# Changing a minibinder against a VVA0879 family protein

The surface that this 74-residue minibinder covers on its target, a VVA0879 family protein from Ruthenibacterium lactatiformans, combines short helices and loops. It offers tryptophans and aliphatic side chains, along with acidic and other polar groups. All structures and binding effects here are computed, not measured, and may be mistaken.

Target sequence: MKYKKIQTEQQWLNEGIAKYGAWIPNWRFKCPCCGRINTAEEFDKVGLDVEDASQFCIGNFKKKTGCNYATMRTISRHNEGCRLIRFDDGRRLAVFDFSD

Starting binder sequence: MEKDKNLSKEQKKALKLMEKYNKELAKNVKKLPSFKFLVRRFKKIKAIRRNPKKVDMKKVKEFLKESKEILKKQ

Each candidate changes one binder residue and is compared with the template, meaning the best design so far.

## Ser34→Tyr

Ser34, in the loop before the binder's second helix, grazes target Glu9 and Leu13. Does Ser34→Tyr gain or lose predicted affinity? It loses a great deal.

The model cannot place the tyrosine confidently, so there are no reliable contacts to examine. A large ring may be hard to accommodate here.

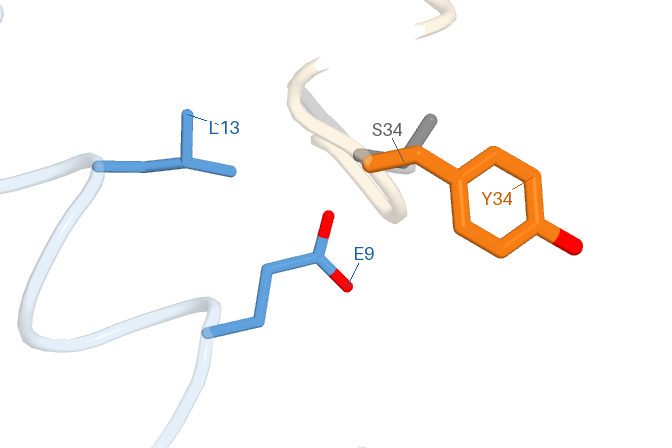
Ser34→Tyr near target Glu9 and Leu13, with the old side chain in gray, the new one in orange and target residues in blue. Only one of the repeated predictions is pictured each time, with dashes for its possible hydrogen bonds; some don't hold up in repeat predictions, and the text doesn't count them.

## Ala26→Gly

Ala26, in the first helix, rests against target Ala22. Would you regret ordering Ala26→Gly? No, predicted binding improves, and this becomes the template.

Glycine only brushes target Ile17 and Ala22. Binder Lys30 gains a backbone hydrogen bond to target Gln10, and binder Lys31 packs against the same residue, while binder Val29 leaves target Ile17. Removing the methyl group may let the neighboring loop settle differently.

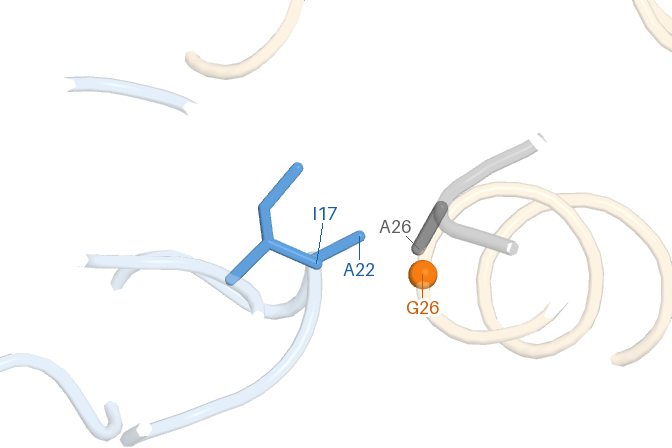
Ala26→Gly beside target Ile17 and Ala22.

## Ile45→Val

Ile45, in the second helix, lies against target Trp23. Is Ile45→Val predicted to strengthen or weaken binding? To strengthen it, so valine joins Gly26 in the template.

Valine keeps the tryptophan contact with one carbon fewer. Binder Leu32 gains packing against target Leu13 and Asn14, binder Asn22 trades its hydrogen bond to target Ala22 for packing, and the recent lysine contacts with target Gln10 disappear. The shorter side chain may allow a slightly different seating.

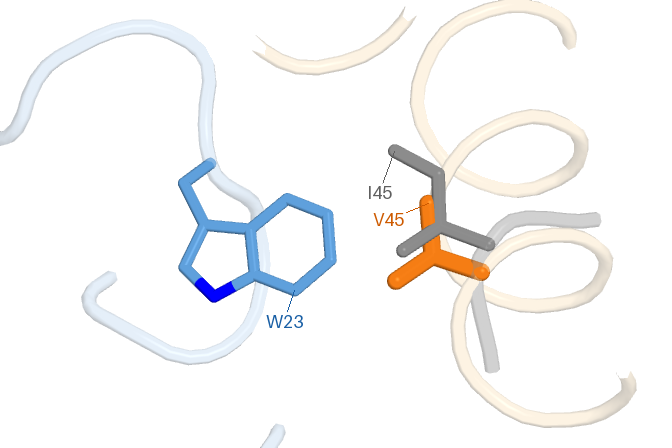
Ile45→Val beside target Trp23.

## Phe42→Val

Phe42, in the second helix, spans target Trp23, Pro25, Asp44 and Val50. Would Phe42→Val make a stronger or weaker candidate? Weaker, the prediction says.

Valine keeps the hydrophobic partners but cannot reach target Asp44, and binder Leu32 slips off target Leu13 and Asn14. The broad ring probably fills this space better.

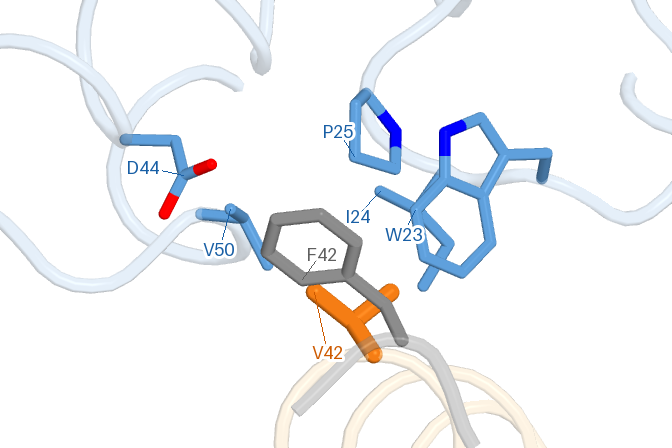
Phe42→Val among target Trp23, Pro25, Asp44 and Val50.

## Lys46→Arg

Lys46, in the second helix, packs against target Asp44 and forms a salt bridge with it. Should Lys46→Arg go into affinity maturation? No, it is predicted to undermine binding.

Arginine keeps both interactions, so the contacts leave the loss unexplained.

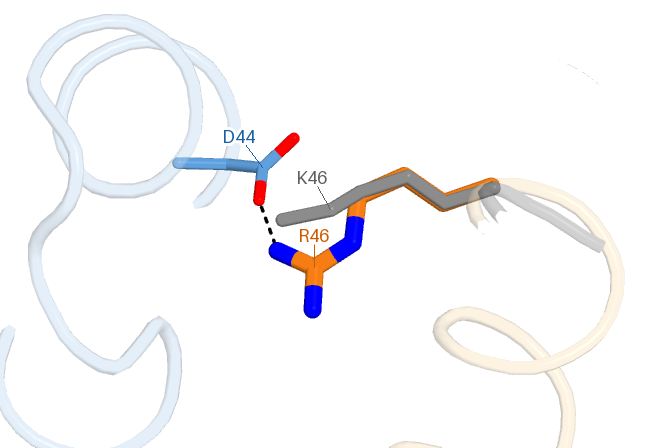
Lys46→Arg beside target Asp44.

## Leu32→Tyr

Leu32, in the loop, covers target Leu13, Asn14 and Ile17, and its backbone hydrogen-bonds to target Gln10. Is modelled binding tighter, looser or the same with Leu32→Tyr? Looser.

Tyrosine keeps the backbone bond but packs only against target Ile17. Other contacts shift, and binder Arg50 loses its salt bridge to target Asp44. A rigid ring may follow this helical surface poorly.

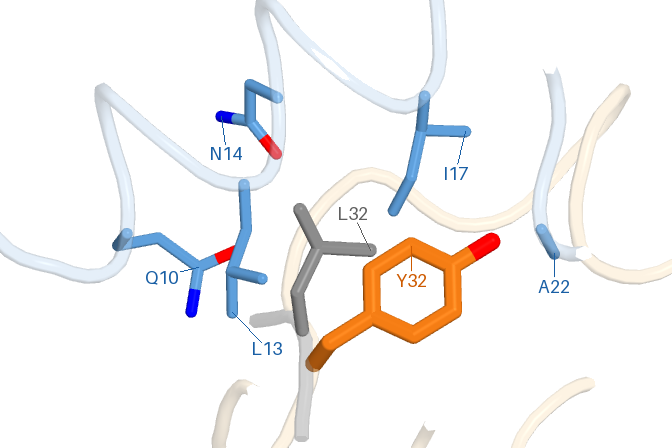
Leu32→Tyr near target Gln10, Leu13, Asn14 and Ile17.

## Arg49→Ser

Arg49, in the second helix, has no lasting target contact. Does Arg49→Ser gain or lose computed affinity? It loses heavily.

Serine makes no steady contact either, but binder Arg50 loses its salt bridge and binder Leu32 loses packing. The effect looks indirect: arginine may support the helix or supply useful positive charge.

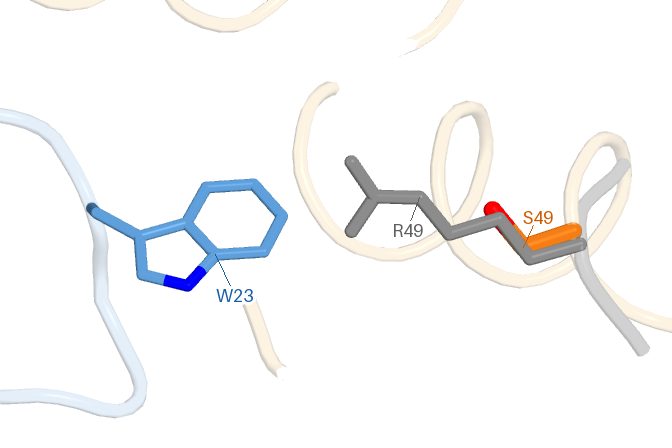
Arg49→Ser near target Trp23.

## Leu64→Ile

Leu64, in the third helix, makes no steady contact with the target. Is Leu64→Ile an order you might regret? Probably, since predicted binding gets worse.

The interface contacts are unchanged and offer no explanation. Isoleucine branches close to the backbone, which may suit this helix less well.

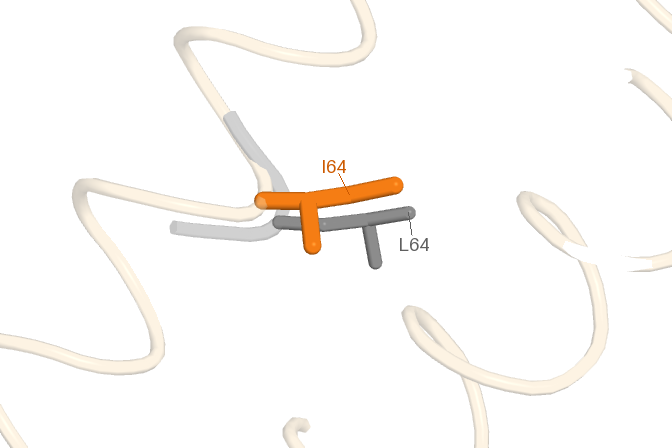
Leu64→Ile, with no target residue close enough to be drawn.

## Asn22→Ser

Asn22, in the first helix, sits against target Ala22. Is Asn22→Ser expected to strengthen or weaken binding? To weaken it greatly.

Serine hardly reaches the alanine. Binder Leu38 picks up target Leu13 and Ile17, but binder Leu32 leaves target Asn14 and the salt bridge from binder Arg50 goes. Asparagine may be the right size to hold this edge in position.

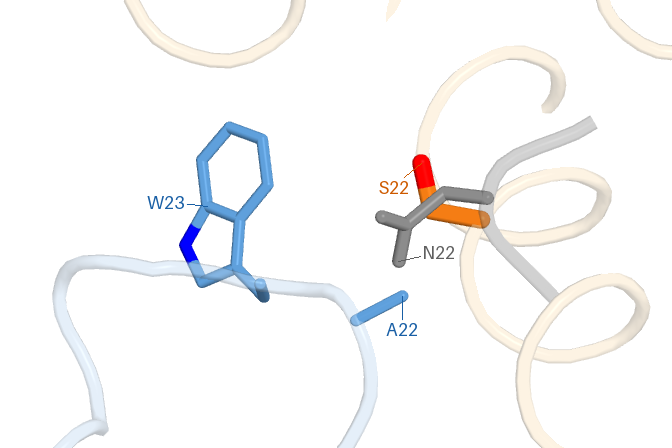
Asn22→Ser near target Ala22 and Trp23.

## Lys30→Gly

Lys30, in the loop, just skims target Gln10. Would Lys30→Gly be a stronger or weaker candidate? Neither; it is predicted to be about equivalent, and the template stays.

Glycine skims the same residue, suggesting that the lysine side chain contributes little.

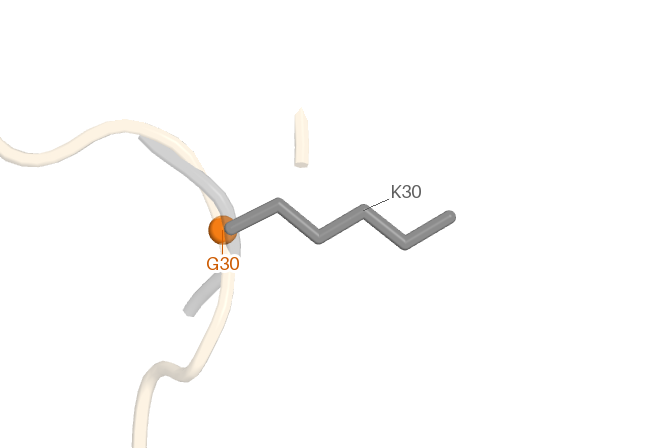
Lys30→Gly, with no target residue near enough to show.

## Leu38→Met

Leu38, in the second helix, contacts target Ile24. Does Leu38→Met belong in affinity maturation? It is optional: predicted binding is about the same, and the template keeps leucine.

The flexible methionine also reaches target Leu13, Ile17 and Ala22, while binder Leu25 and Val39 gain packing. Either hydrophobic side chain seems to suit this patch, and touching more residues brings no clear benefit.

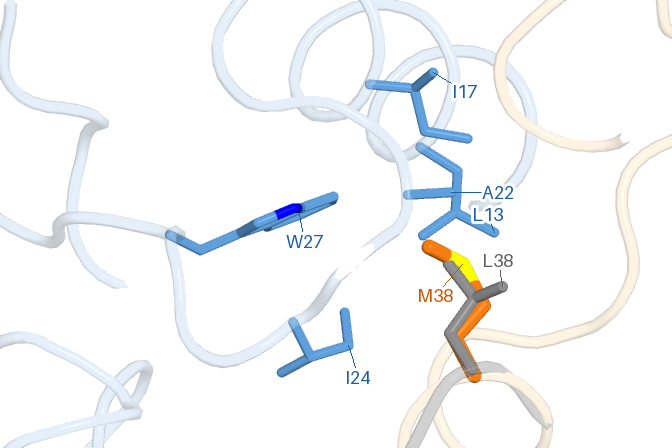
Leu38→Met among target Leu13, Ile17, Ala22 and Ile24.

## Leu32→Lys

The template's Leu32 lies across target Leu13, Asn14 and Ile17, with its backbone bonded to target Gln10. What is the predicted verdict on Leu32→Lys: tighter, looser or the same? About the same, so leucine stays.

Lysine keeps the backbone bond, packs against target Leu13 and Ile17, and hydrogen-bonds to target Asn14. Its carbon chain probably stands in for leucine while its tip stays in polar surroundings.

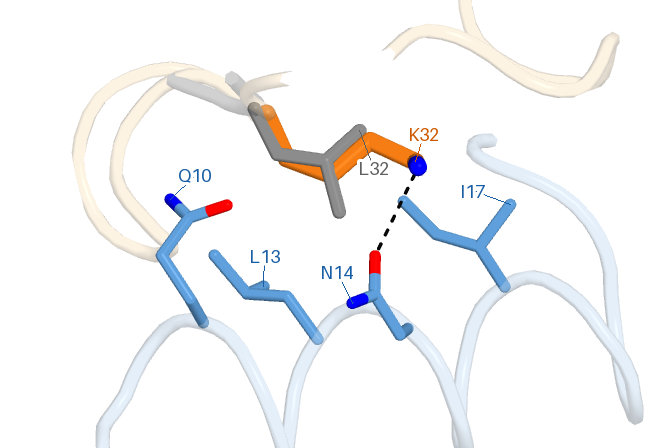
Leu32→Lys beside target Gln10, Leu13, Asn14 and Ile17.

## Leu32→Arg

Starting again from Leu32 and those same contacts, does Leu32→Arg gain or lose affinity? Neither; predicted affinity is essentially unchanged, and so is the template.

Arginine preserves leucine's contacts and adds a hydrogen bond to target Asn14. Together, the variants here suggest that a flexible carbon chain fits better than an aromatic ring, with or without a charged tip.

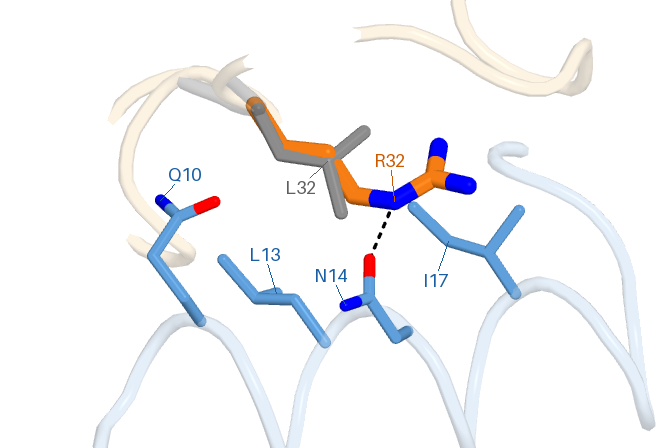
Leu32→Arg beside target Gln10, Leu13, Asn14 and Ile17.

## Ser34→Asn

Ser34 lightly touches target Glu9 and Leu13 from the loop. Would you be sorry to have ordered Ser34→Asn? Probably, as modelled binding worsens.

Asparagine touches the same residues just as lightly. Some contacts form elsewhere, but binder Asn22, Leu32 and Arg50 each give one up. Even modest extra bulk may disturb the entry into the second helix.

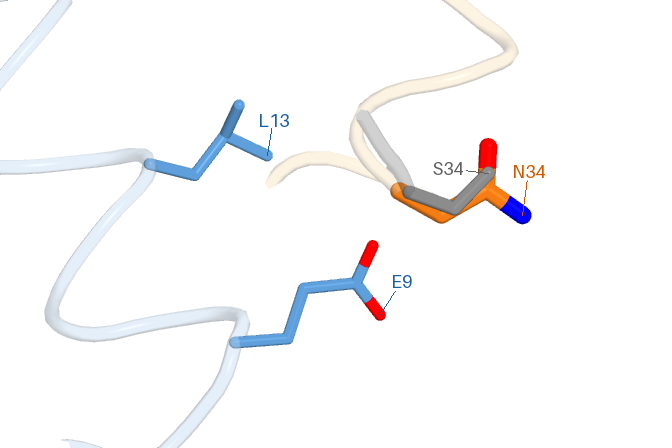
Ser34→Asn near target Glu9 and Leu13.

## Arg49→Met

Arg49 lacks a steady partner on the target. Is Arg49→Met predicted to strengthen or weaken binding? To weaken it, though less than serine does.

Methionine finds no partner either, and binder Arg50 and Leu32 again lose contacts. A long, helix-friendly side chain may replace part of arginine's role, but it cannot supply the charge.

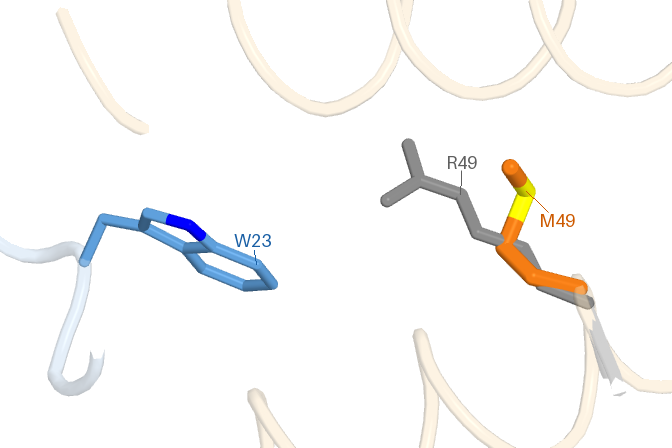
Arg49→Met near target Trp23.

## Ser34→His

The loop's Ser34 makes only glancing contact with target Glu9 and Leu13. Would Ser34→His give a stronger or weaker candidate? Much weaker, according to the model.

Histidine gains no firmer hold, while binder Leu32 loses packing and binder Arg50 loses its salt bridge. Every larger residue tried here fares worse, the rings most of all, which suggests that this position needs to stay small.

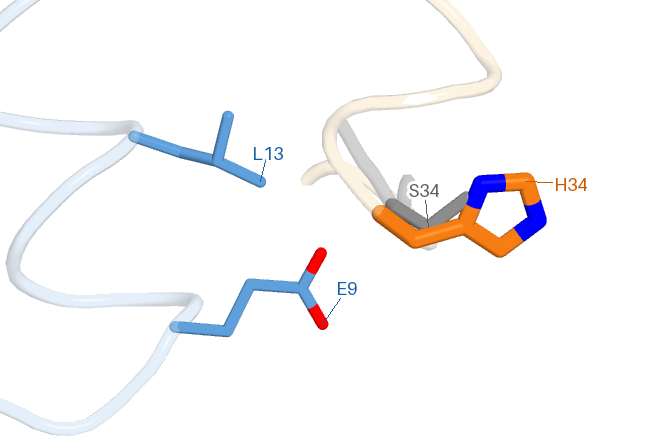
Ser34→His near target Glu9 and Leu13.

## Gly26→Val

Gly26, in the first helix, brushes target Ile17. Should Gly26→Val enter affinity maturation? No, it is expected to reduce binding.

Valine packs against target Ala22, as the original alanine did, but binder Asn22 loses that partner and binder Leu32 and Arg50 also shed contacts. Since glycine beats both alanine and valine, a side chain here may get in the way.

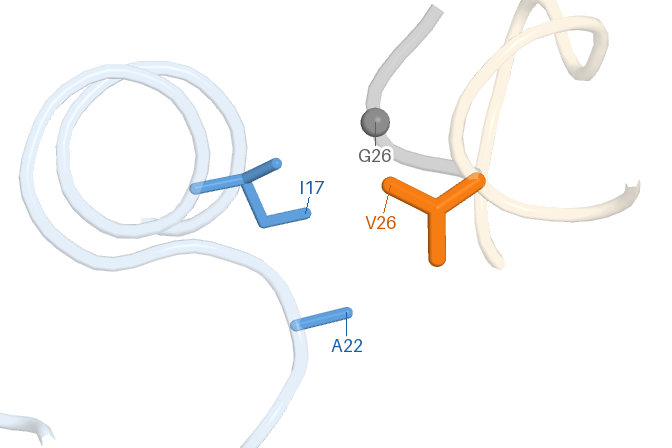
Gly26→Val beside target Ile17 and Ala22.

## Asn22→His

The template's Asn22 leans on target Ala22. Does Asn22→His make predicted binding tighter, looser or the same? Looser.

Histidine packs against target Ala22 and Trp23 and hydrogen-bonds to the alanine's backbone. However, binder Leu32 comes away from target Leu13, Asn14 and Ile17. The local gain appears to cost the loop its fit, so asparagine outperforms both a smaller and a larger replacement.

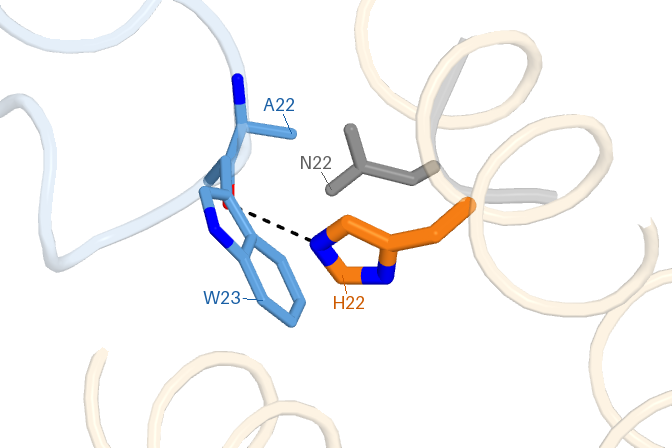
Asn22→His beside target Ala22 and Trp23.

## Pro33→Glu

Pro33, in the loop, grazes target Gln10 and Leu13. Does Pro33→Glu gain or lose predicted affinity? It loses a large amount.

Glutamate holds no steady contact, and neighboring binder Leu32 loses its backbone bond to target Gln10 and its packing against target Asn14. Proline's rigidity probably shapes the loop, and a negative charge near target Glu9 may also be unwelcome.

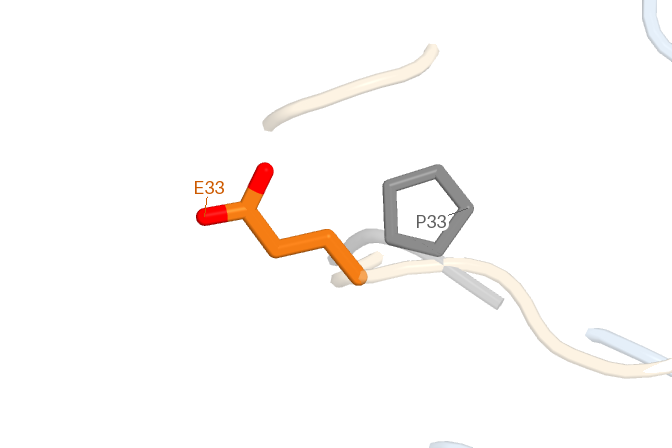
Pro33→Glu, with no target residue close enough to appear.

## The resulting design and what the target wants

The best design carries Ala26→Gly and Ile45→Val. It is predicted to bind better than the start, and its interface is modelled with confidence.

Final binder sequence: MEKDKNLSKEQKKALKLMEKYNKELGKNVKKLPSFKFLVRRFKKVKAIRRNPKKVDMKKVKEFLKESKEILKKQ

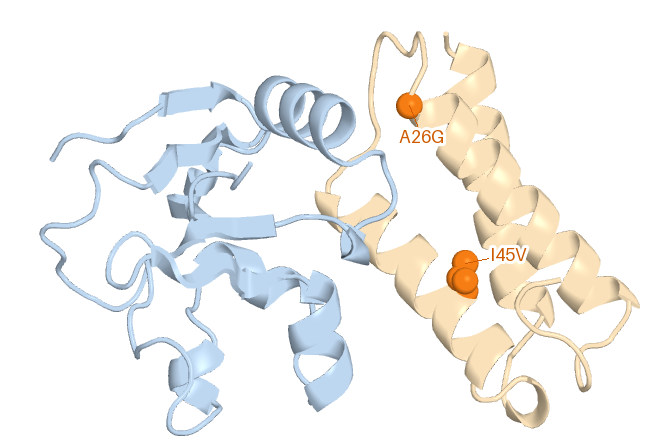
The whole final complex, with the target in pale blue, the binder in pale orange and the side chains that differ from the start as orange spheres.

The predictions favor a hydrophobic face on the binder's second helix: aromatic Phe42 against target Trp23, Pro25 and Val50, compact Val45 against target Trp23, and leucine or methionine at 38 against target Ile24. Binder Phe35 contacts target Glu9, Trp12, Leu13, Ile24, Trp27 and Glu51, and binder Val39 meets target Val50 and Glu51, though neither position is varied here. Positive charge from binder Lys46 and Arg50 complements target Asp44, with lysine preferred at 46.

In the loop, the predictions favor leucine, lysine or arginine at 32, with its backbone bonded to target Gln10, followed by Pro33 and a small Ser34. In the first helix, they favor Asn22 beside target Ala22 and no side chain at 26.

They argue against rings at binder positions 22, 32 and 34, extra bulk at 26, serine at 22, glutamate at 33 and shrinking Phe42. They also favor keeping binder Arg49 and Leu64, although neither holds a steady contact with the target.